# Reshaping a minibinder against cytochrome c6

The starting design was a 78-residue minibinder that laid its strands across the loops and a helical patch of cytochrome c6 from Picosynechococcus sp. All structures and binding effects described here came from computational prediction, not laboratory measurement.

Target sequence: ADAAAGAQVFAANCAACHAGGNNAVMPTKTLKADALKTYLAGYKDGSKSLEEAVAYQVTNGQGAMPAFGGRLSDADIANVAAYIADQAENNKW

Starting binder: SLERRVARVLRRRENGEPYIDENGDEIIAYVFLLDDEAGPGAIRMVIALFNPRTRIYTVTVVFKDGSQRRLRLREPLQ

Predicted structure:
């Protein structure tokens, strides 16, 4: 996966709601690592790595977040998950 | 008008997600992806936050060219 390509996927598809790692829709569910550990399925219980859990949620959606599976290619989803994971784990947001 | 286009989209709302905002208000959130629109002014996404107490939708429209507009619409939708 390519986090630099993921940054472009993020800007085009995610930043309307998630700019700066925030959440315009559900403000407490940010993309900061500590927040993701609290709420993100698979990551919070350790069954998935952060990158895997992000890719899963982007693919399938959750609540008000729409599913992007079939809208974005699998490669685009993998790349944006790598970007988000890097941003979160390295406190870049 | 953009308001009428947005009202038409919002009439199809479902799967709203409730949460409590920083002021203690219940907010119901909706997000719509409009993949099949084309041409000038095509909308990519509509993000609507509904406050049941005030009956106002606070809406962000994201266009396919990357521009955005903010709107407020009061229930009932036209």
């Amino acid at each position: 996966a390519d986090a630099a390509a993921g940054a472009q996927v993020f800007a085009a598809n995610c930043a309307a709601c998630h700019a700066g790692g925030n959440n315009a829709v559900m403000p407490t569910k940010t993309l900061k690592a500590d927040a993701l550990k609290t709420y993100l399925a698979g990551y919070k219980d350790g069954s998935k790595s952060l990158e895997e859990a992000v890719a899963y949620q982007v693919t399938n959606g959750q609540g008000a977040m729409p599913a992007f599976g079939g809208r974005l290619s699998d490669a685009d989803i993998a790349n944006v998950a790598a970007y988000i994971a890097d941003q979160a784990e390295n406190n870049k947001w | 008008s953009l308001e009428r286009r947005v009202a038409r989209v919002l009439r199809r709302r479902e799967n709203g997600e409730p949460y409590i905002d920083e002021n203690g208000d219940e907010i119901i959130a909706y997000v719509f992806l409009l993949d099949d629109e084309a041409g000038p002014g095509a909308i990519r996404m509509v993000i609507a936050l509904f406050n049941p107490r005030t009956r106002i939708y606070t809406v962000t429209v994201v266009f396919k060219d990357g521009s955005q507009r903010r709107l407020r619409l009061r229930e009932p939708l036209q």

The binder's Y19 rested on target V25, M26 and P27, with binder L49 also against V25. Binder I47 met target C17, V31 met target P66, and L33 covered target P66, F68 and R71. Charged binder residues completed the interface: E17 paired with target K29, D35 paired with target R71, and R44 reached the backbone of target A12.

## Trial 1: R44F + R70S

Binder R44, on strand 3, hydrogen-bonded to the backbone of target A12, while R70, on strand 5, had no lasting contact. The variant was predicted to associate less readily than the starting design and was dropped. Its placement was too uncertain to assign contacts. Phenylalanine's side chain cannot replace that hydrogen bond, but neither substitution was tested alone.

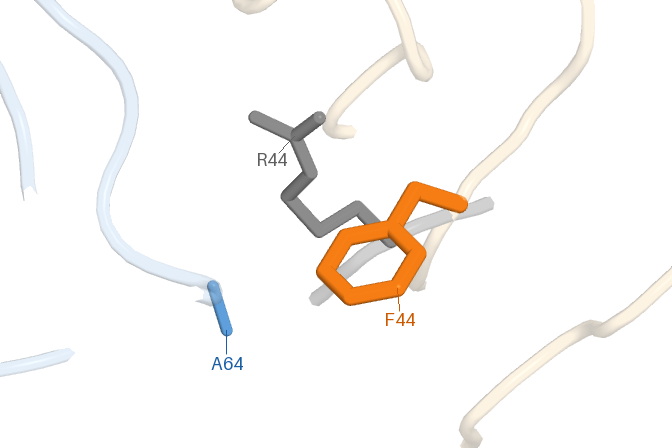
R44F near target A64, with the old binder overlaid on the new pose, the old side chain gray, the new one orange and target residues blue. The close-ups each come from a single predicted structure, whose polar contacts are dashed; some don't hold up in repeat predictions, and the text doesn't count them.

## Trial 2: E17D + Q68R

Binder loop residue E17 lay against target M26, G63 and A64, bonding to the A64 backbone and forming a salt bridge with K29. Binder Q68, on strand 5, grazed target A16. The substitutions loosened the predicted grip, so the starting design stayed. No reliable pose emerged to explain why.

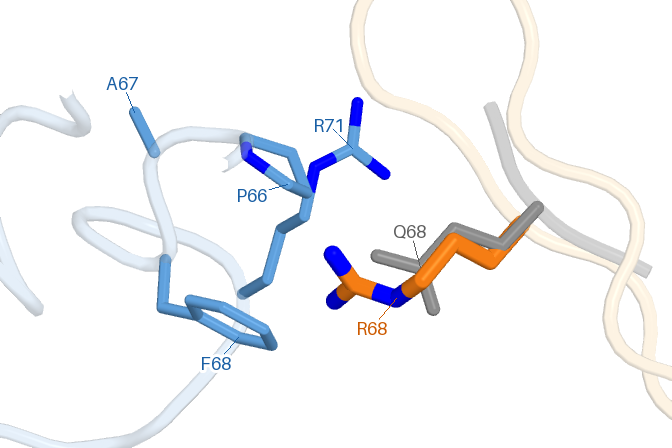
Q68R with target P66, A67, F68 and R71, the old binder overlaid on the new pose.

## Trial 3: A29G + D35E

Binder A29, on strand 2, brushed target V25 and A64, and loop residue D35 formed a salt bridge with target R71. The expected effect was weaker binding, and neither substitution was kept. The pose was uncertain. Glutamate's extra length may have disturbed the charge pair, or glycine may have loosened the strand in this setting.

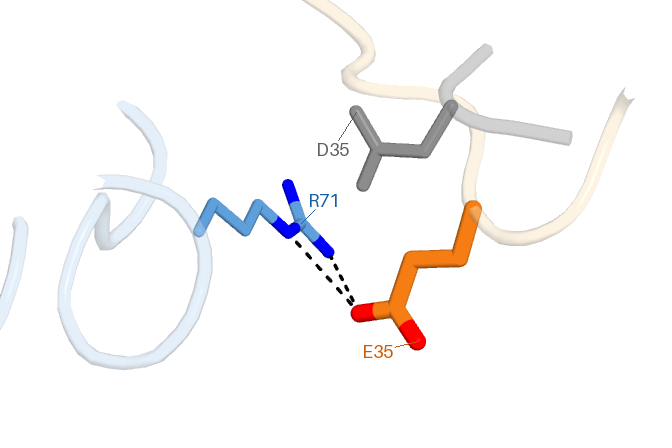
D35E beside target R71.

## Trial 4: E17D + R44D

Binder E17 contacted target M26, K29, G63 and A64, while binder R44 bonded to the backbone of target A12. This variant was predicted to associate more readily and became the best design so far.

The pose shifted. The shorter D17 lost the salt bridge to target K29 but kept its other contacts. D44 engaged target R71 through a salt bridge and a backbone hydrogen bond. Binder D35 also packed against R71, although binder K64 now brought a like charge close to it. An additional acid plausibly suited this arginine, but the credit could not be divided between the substitutions.

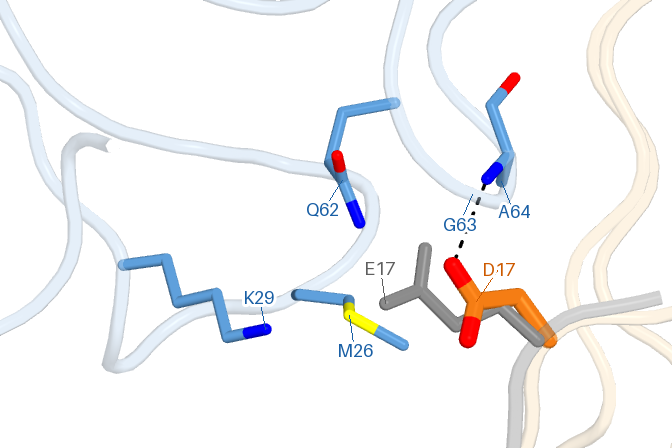
E17D with target M26, K29, Q62, G63 and A64.

## Trial 5: P18E + M45Q

Binder loop residue P18 skimmed target M26, and M45, on strand 3, lightly touched target N13, A16, F68 and R71. The modelled grip stayed about the same, and the pair was not adopted.

E18 remained marginal, while Q45 hydrogen-bonded to the backbone of target N13. Binder N15 gained a backbone bond with target A64, and binder A29 settled against target V25. However, Y19 lost its bond to the target V25 backbone, and D35 its packing on target R71. These gains and losses may have cancelled.

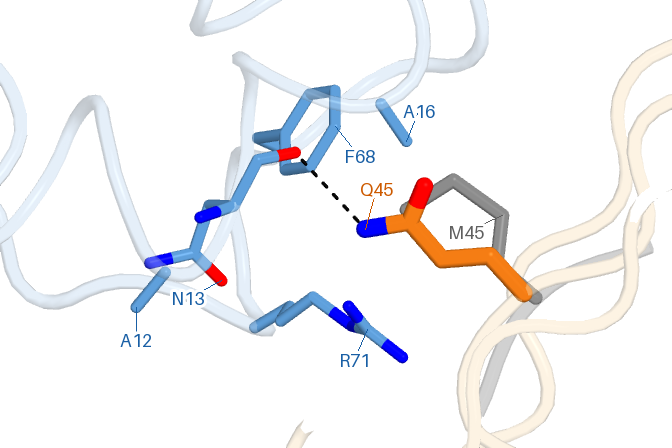
M45Q with target A12, N13, A16, F68 and R71.

## Trial 6: A29G + M45Q

Both binder residues made only glancing contacts, A29 with target V25 and A64, and M45 with target N13, A16, F68 and R71. Binding was predicted to become much stronger, making this the best design so far.

Q45 again bonded to the backbone of target N13, something an amide side chain can do and methionine cannot. G29 stayed marginal, and the hydrogen bonds from Y19 to target V25 and from D44 to target R71 disappeared. The contacts did not explain so large a gain. Each substitution had appeared before without improvement, suggesting that the accompanying sequence mattered.

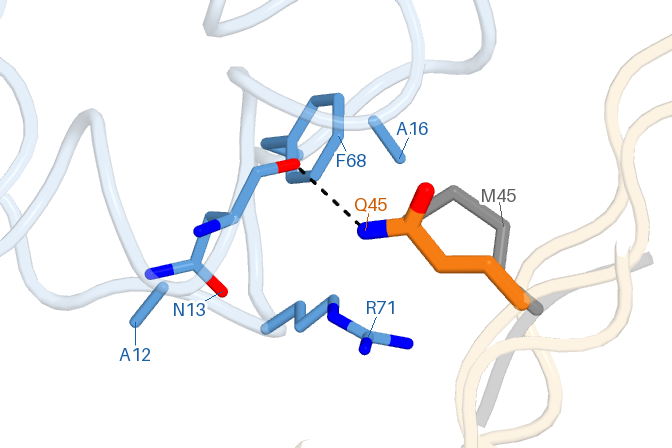
M45Q among target A12, N13, A16, F68 and R71.

## Trial 7: G29M + D44Y

Binder G29 sat at the edge of target V25 and A64, and D44 paired with target R71. The variant was predicted to associate less readily than the best design so far and was discarded.

The binder adopted a different pose, with M29 against target A24 and Y44 against target A64. The added bulk found new packing, but apparently not enough to make up for the lost salt bridge and the earlier fit.

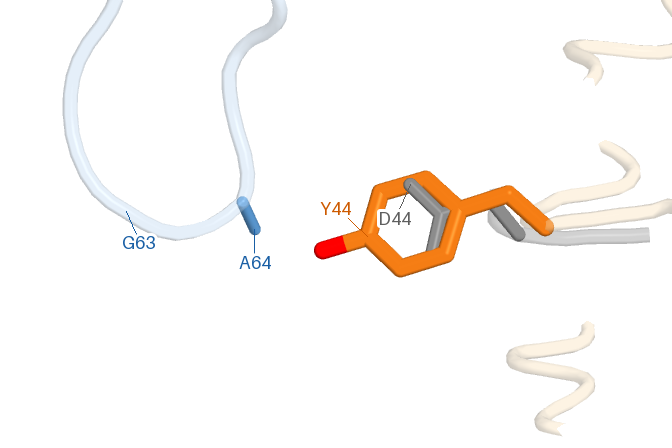
D44Y with target G63 and A64, the old binder overlaid on the new pose.

## Trial 8: Y19V + L49Y

Binder Y19, on strand 1, spanned target V25, M26 and P27, while L49, on strand 3, pressed on the same valine. The predicted grip loosened greatly, and the pair was rejected. No dependable pose was found. Valine may have been too small to replace the ring at 19, and tyrosine too bulky at 49.

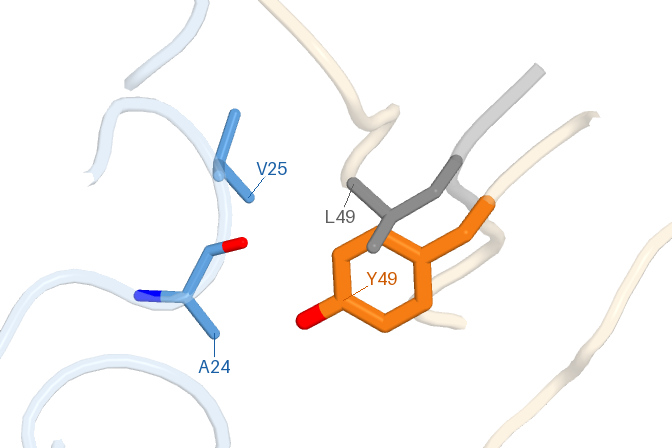
L49Y with target A24 and V25.

## Trial 9: G29L + L33I

On binder strand 2, G29 scarcely reached target V25 and A64, whereas L33 nestled against target P66, F68 and R71. The expected result was far weaker binding, so neither was retained. The binder could not be placed reliably. Leucine might have crowded position 29, or isoleucine, which branches nearer the backbone, might have fitted poorly at 33.

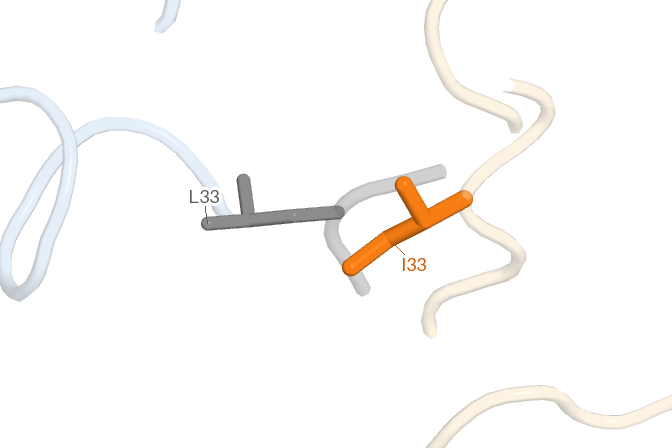
L33I with the old binder overlaid on the new pose and no target residue near enough to draw.

## Trial 10: G16S + L34V

Binder loop residue G16 had no persistent contact, and L34, on strand 2, grazed target R71. The variant was predicted to associate more readily and became the best design so far.

V34 made a backbone hydrogen bond to target R71, S16 brushed target A64, and binder V31 gained packing on target C17. Binder D17 gave up its packing on target M26 and A64 and its bond to the latter. Valine favors strands and may have steadied the backbone facing R71, though serine could also have contributed.

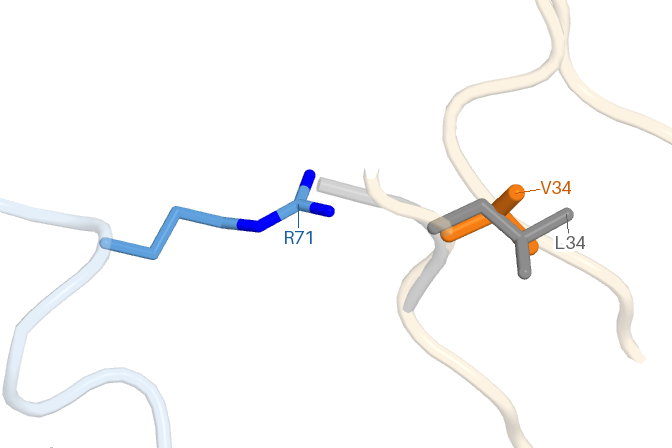
L34V beside target R71.

## Trial 11: S16I + D17Y

In the binder loop, S16 lightly touched target A64, and D17 target M26. The substitutions greatly loosened the computed grip and were dropped.

I16 packed against target A64 and Y17 against target M26, but binder Y19 lost that methionine and V31 lost target C17. The larger loop residues seemingly gained their contacts at the expense of more useful ones on the strands.

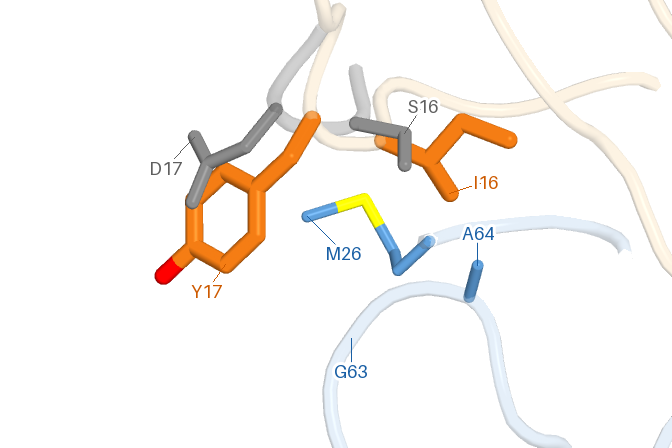
S16I + D17Y with target M26, G63 and A64.

## Trial 12: Y19I + L49F

Binder Y19 still covered target V25, M26 and P27, and L49 still met target V25. Binding was expected to become far weaker, and the pair was set aside. The pose was unresolved. As in trial 8, a ring was removed at 19 and added at 49, suggesting that shape mattered beyond hydrophobicity at one or both positions.

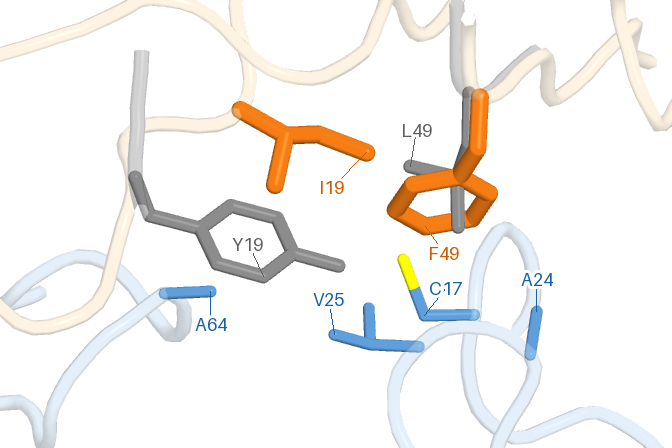
Y19I + L49F with target C17, A24, V25 and A64, the old binder overlaid on the new pose.

## Trial 13: K64Q + P76L

Both binder residues lay in loops, K64 near the like charge of target R71 and P76 without a stable contact. The variant was predicted to associate far less readily and was not kept.

Neither new residue held a steady contact. The pose shifted, bringing binder D25 against target M26 and into a salt bridge with target K29, while Y19 lost all its packing. Any relief of repulsion was probably outweighed by that loss, though the contacts did not reveal why the binder moved.

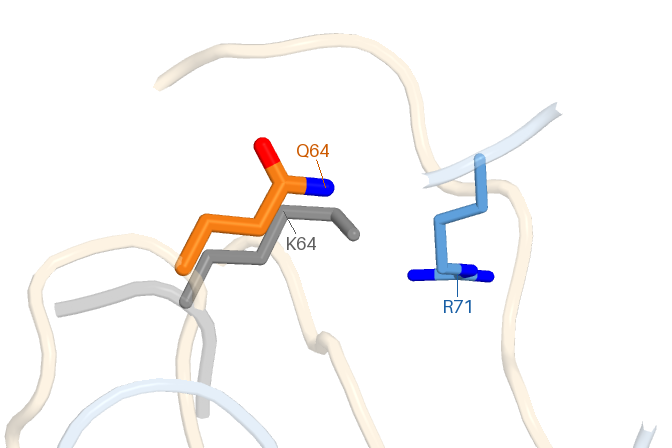
K64Q with target R71.

## Trial 14: D44R + I47R

On binder strand 3, D44 paired with target R71, and I47 lay on target A16 and C17. The predicted grip became much looser, and both were rejected.

R44 again bonded to the backbone of target A12. R47 bonded to that of target A16 and packed against target A24 and V25. Binder N15 and D17 gained contacts, but Y19 lost target V25, V31 lost target C17, and V34 lost its bond to target R71. Removing the acid and putting a long, charged side chain in a nonpolar patch could both have hurt.

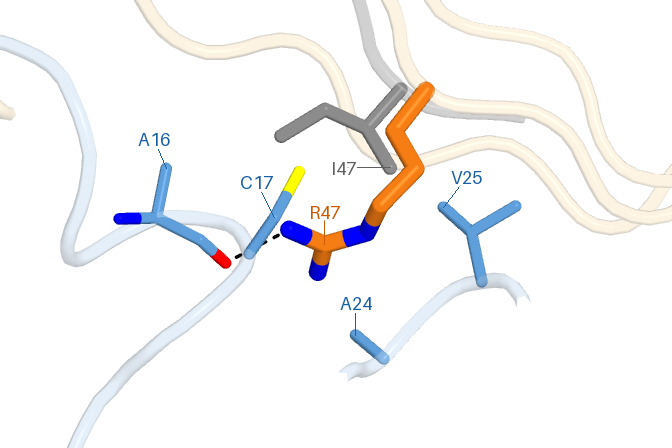
I47R with target A16, C17, A24 and V25.

## Trial 15: V31Y + D35Q

Binder V31, on strand 2, touched target C17 and P66, and D35 formed a salt bridge with target R71. The expected effect was much weaker binding, so the best design so far stood.

Y31 kept that packing and bonded to the backbone of target N13, while neutral Q35 only grazed target R71. Binder S16 gained packing on target A64, but Y19 and L49 left target V25, and V34 lost its backbone bond. The ring may have wedged the surfaces apart while the lost charge weakened the hold on R71.

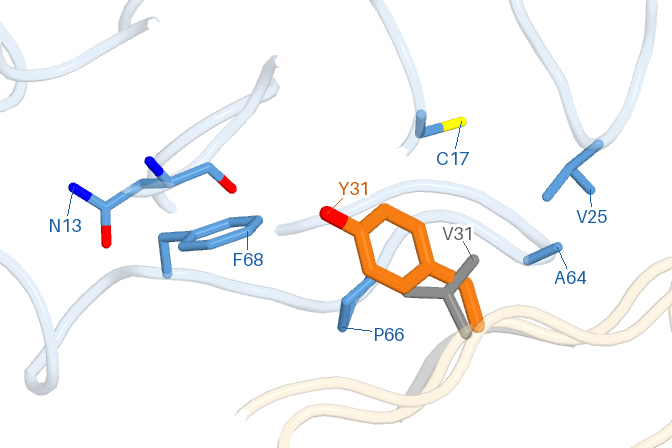
V31Y with target N13, C17, V25, A64, P66 and F68.

## The final design

The overall best came from trial 10 and carried G16S + E17D + A29G + L34V + R44D + M45Q. It was predicted to bind far better than the start, with a confidently modelled interface.

Final binder: SLERRVARVLRRRENSDPYIDENGDEIIGYVFLVDDEAGPGAIDQVIALFNPRTRIYTVTVVFKDGSQRRLRLREPLQ

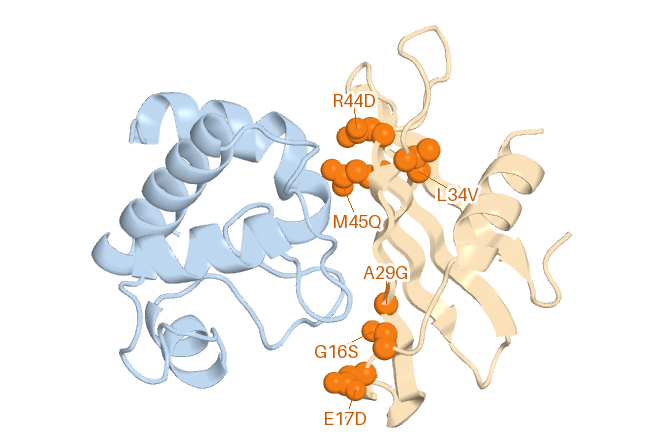
The final complex, with the target pale blue, the binder pale orange and side chains that differ from the start as orange spheres.

## What this target wants

The predictions favored a closely fitted, largely nonpolar strand surface. This meant an aromatic binder Y19 over target V25, M26 and P27, supported by aliphatic binder residues: V31 on target C17 and P66, L33 on target P66, F68 and R71, I47 on target A16 and C17, and L49 on target V25.

For polar contacts, they favored acids at binder positions 35 and 44 and a backbone bond from V34, all directed at target R71. They also favored an amide at binder position 45, reaching the target N13 backbone, in combination with glycine at 29.

Because substitutions came in pairs, the warnings are tentative. The predictions disfavored variants that added bulk at binder positions 16, 17, 29, 31 or 49, put a charge at 47, or removed either acid or the ring at 19. Even removing the like charge at binder position 64 gave no benefit in the pair tried. New contacts were a poor trade whenever they came at the cost of Y19's packing.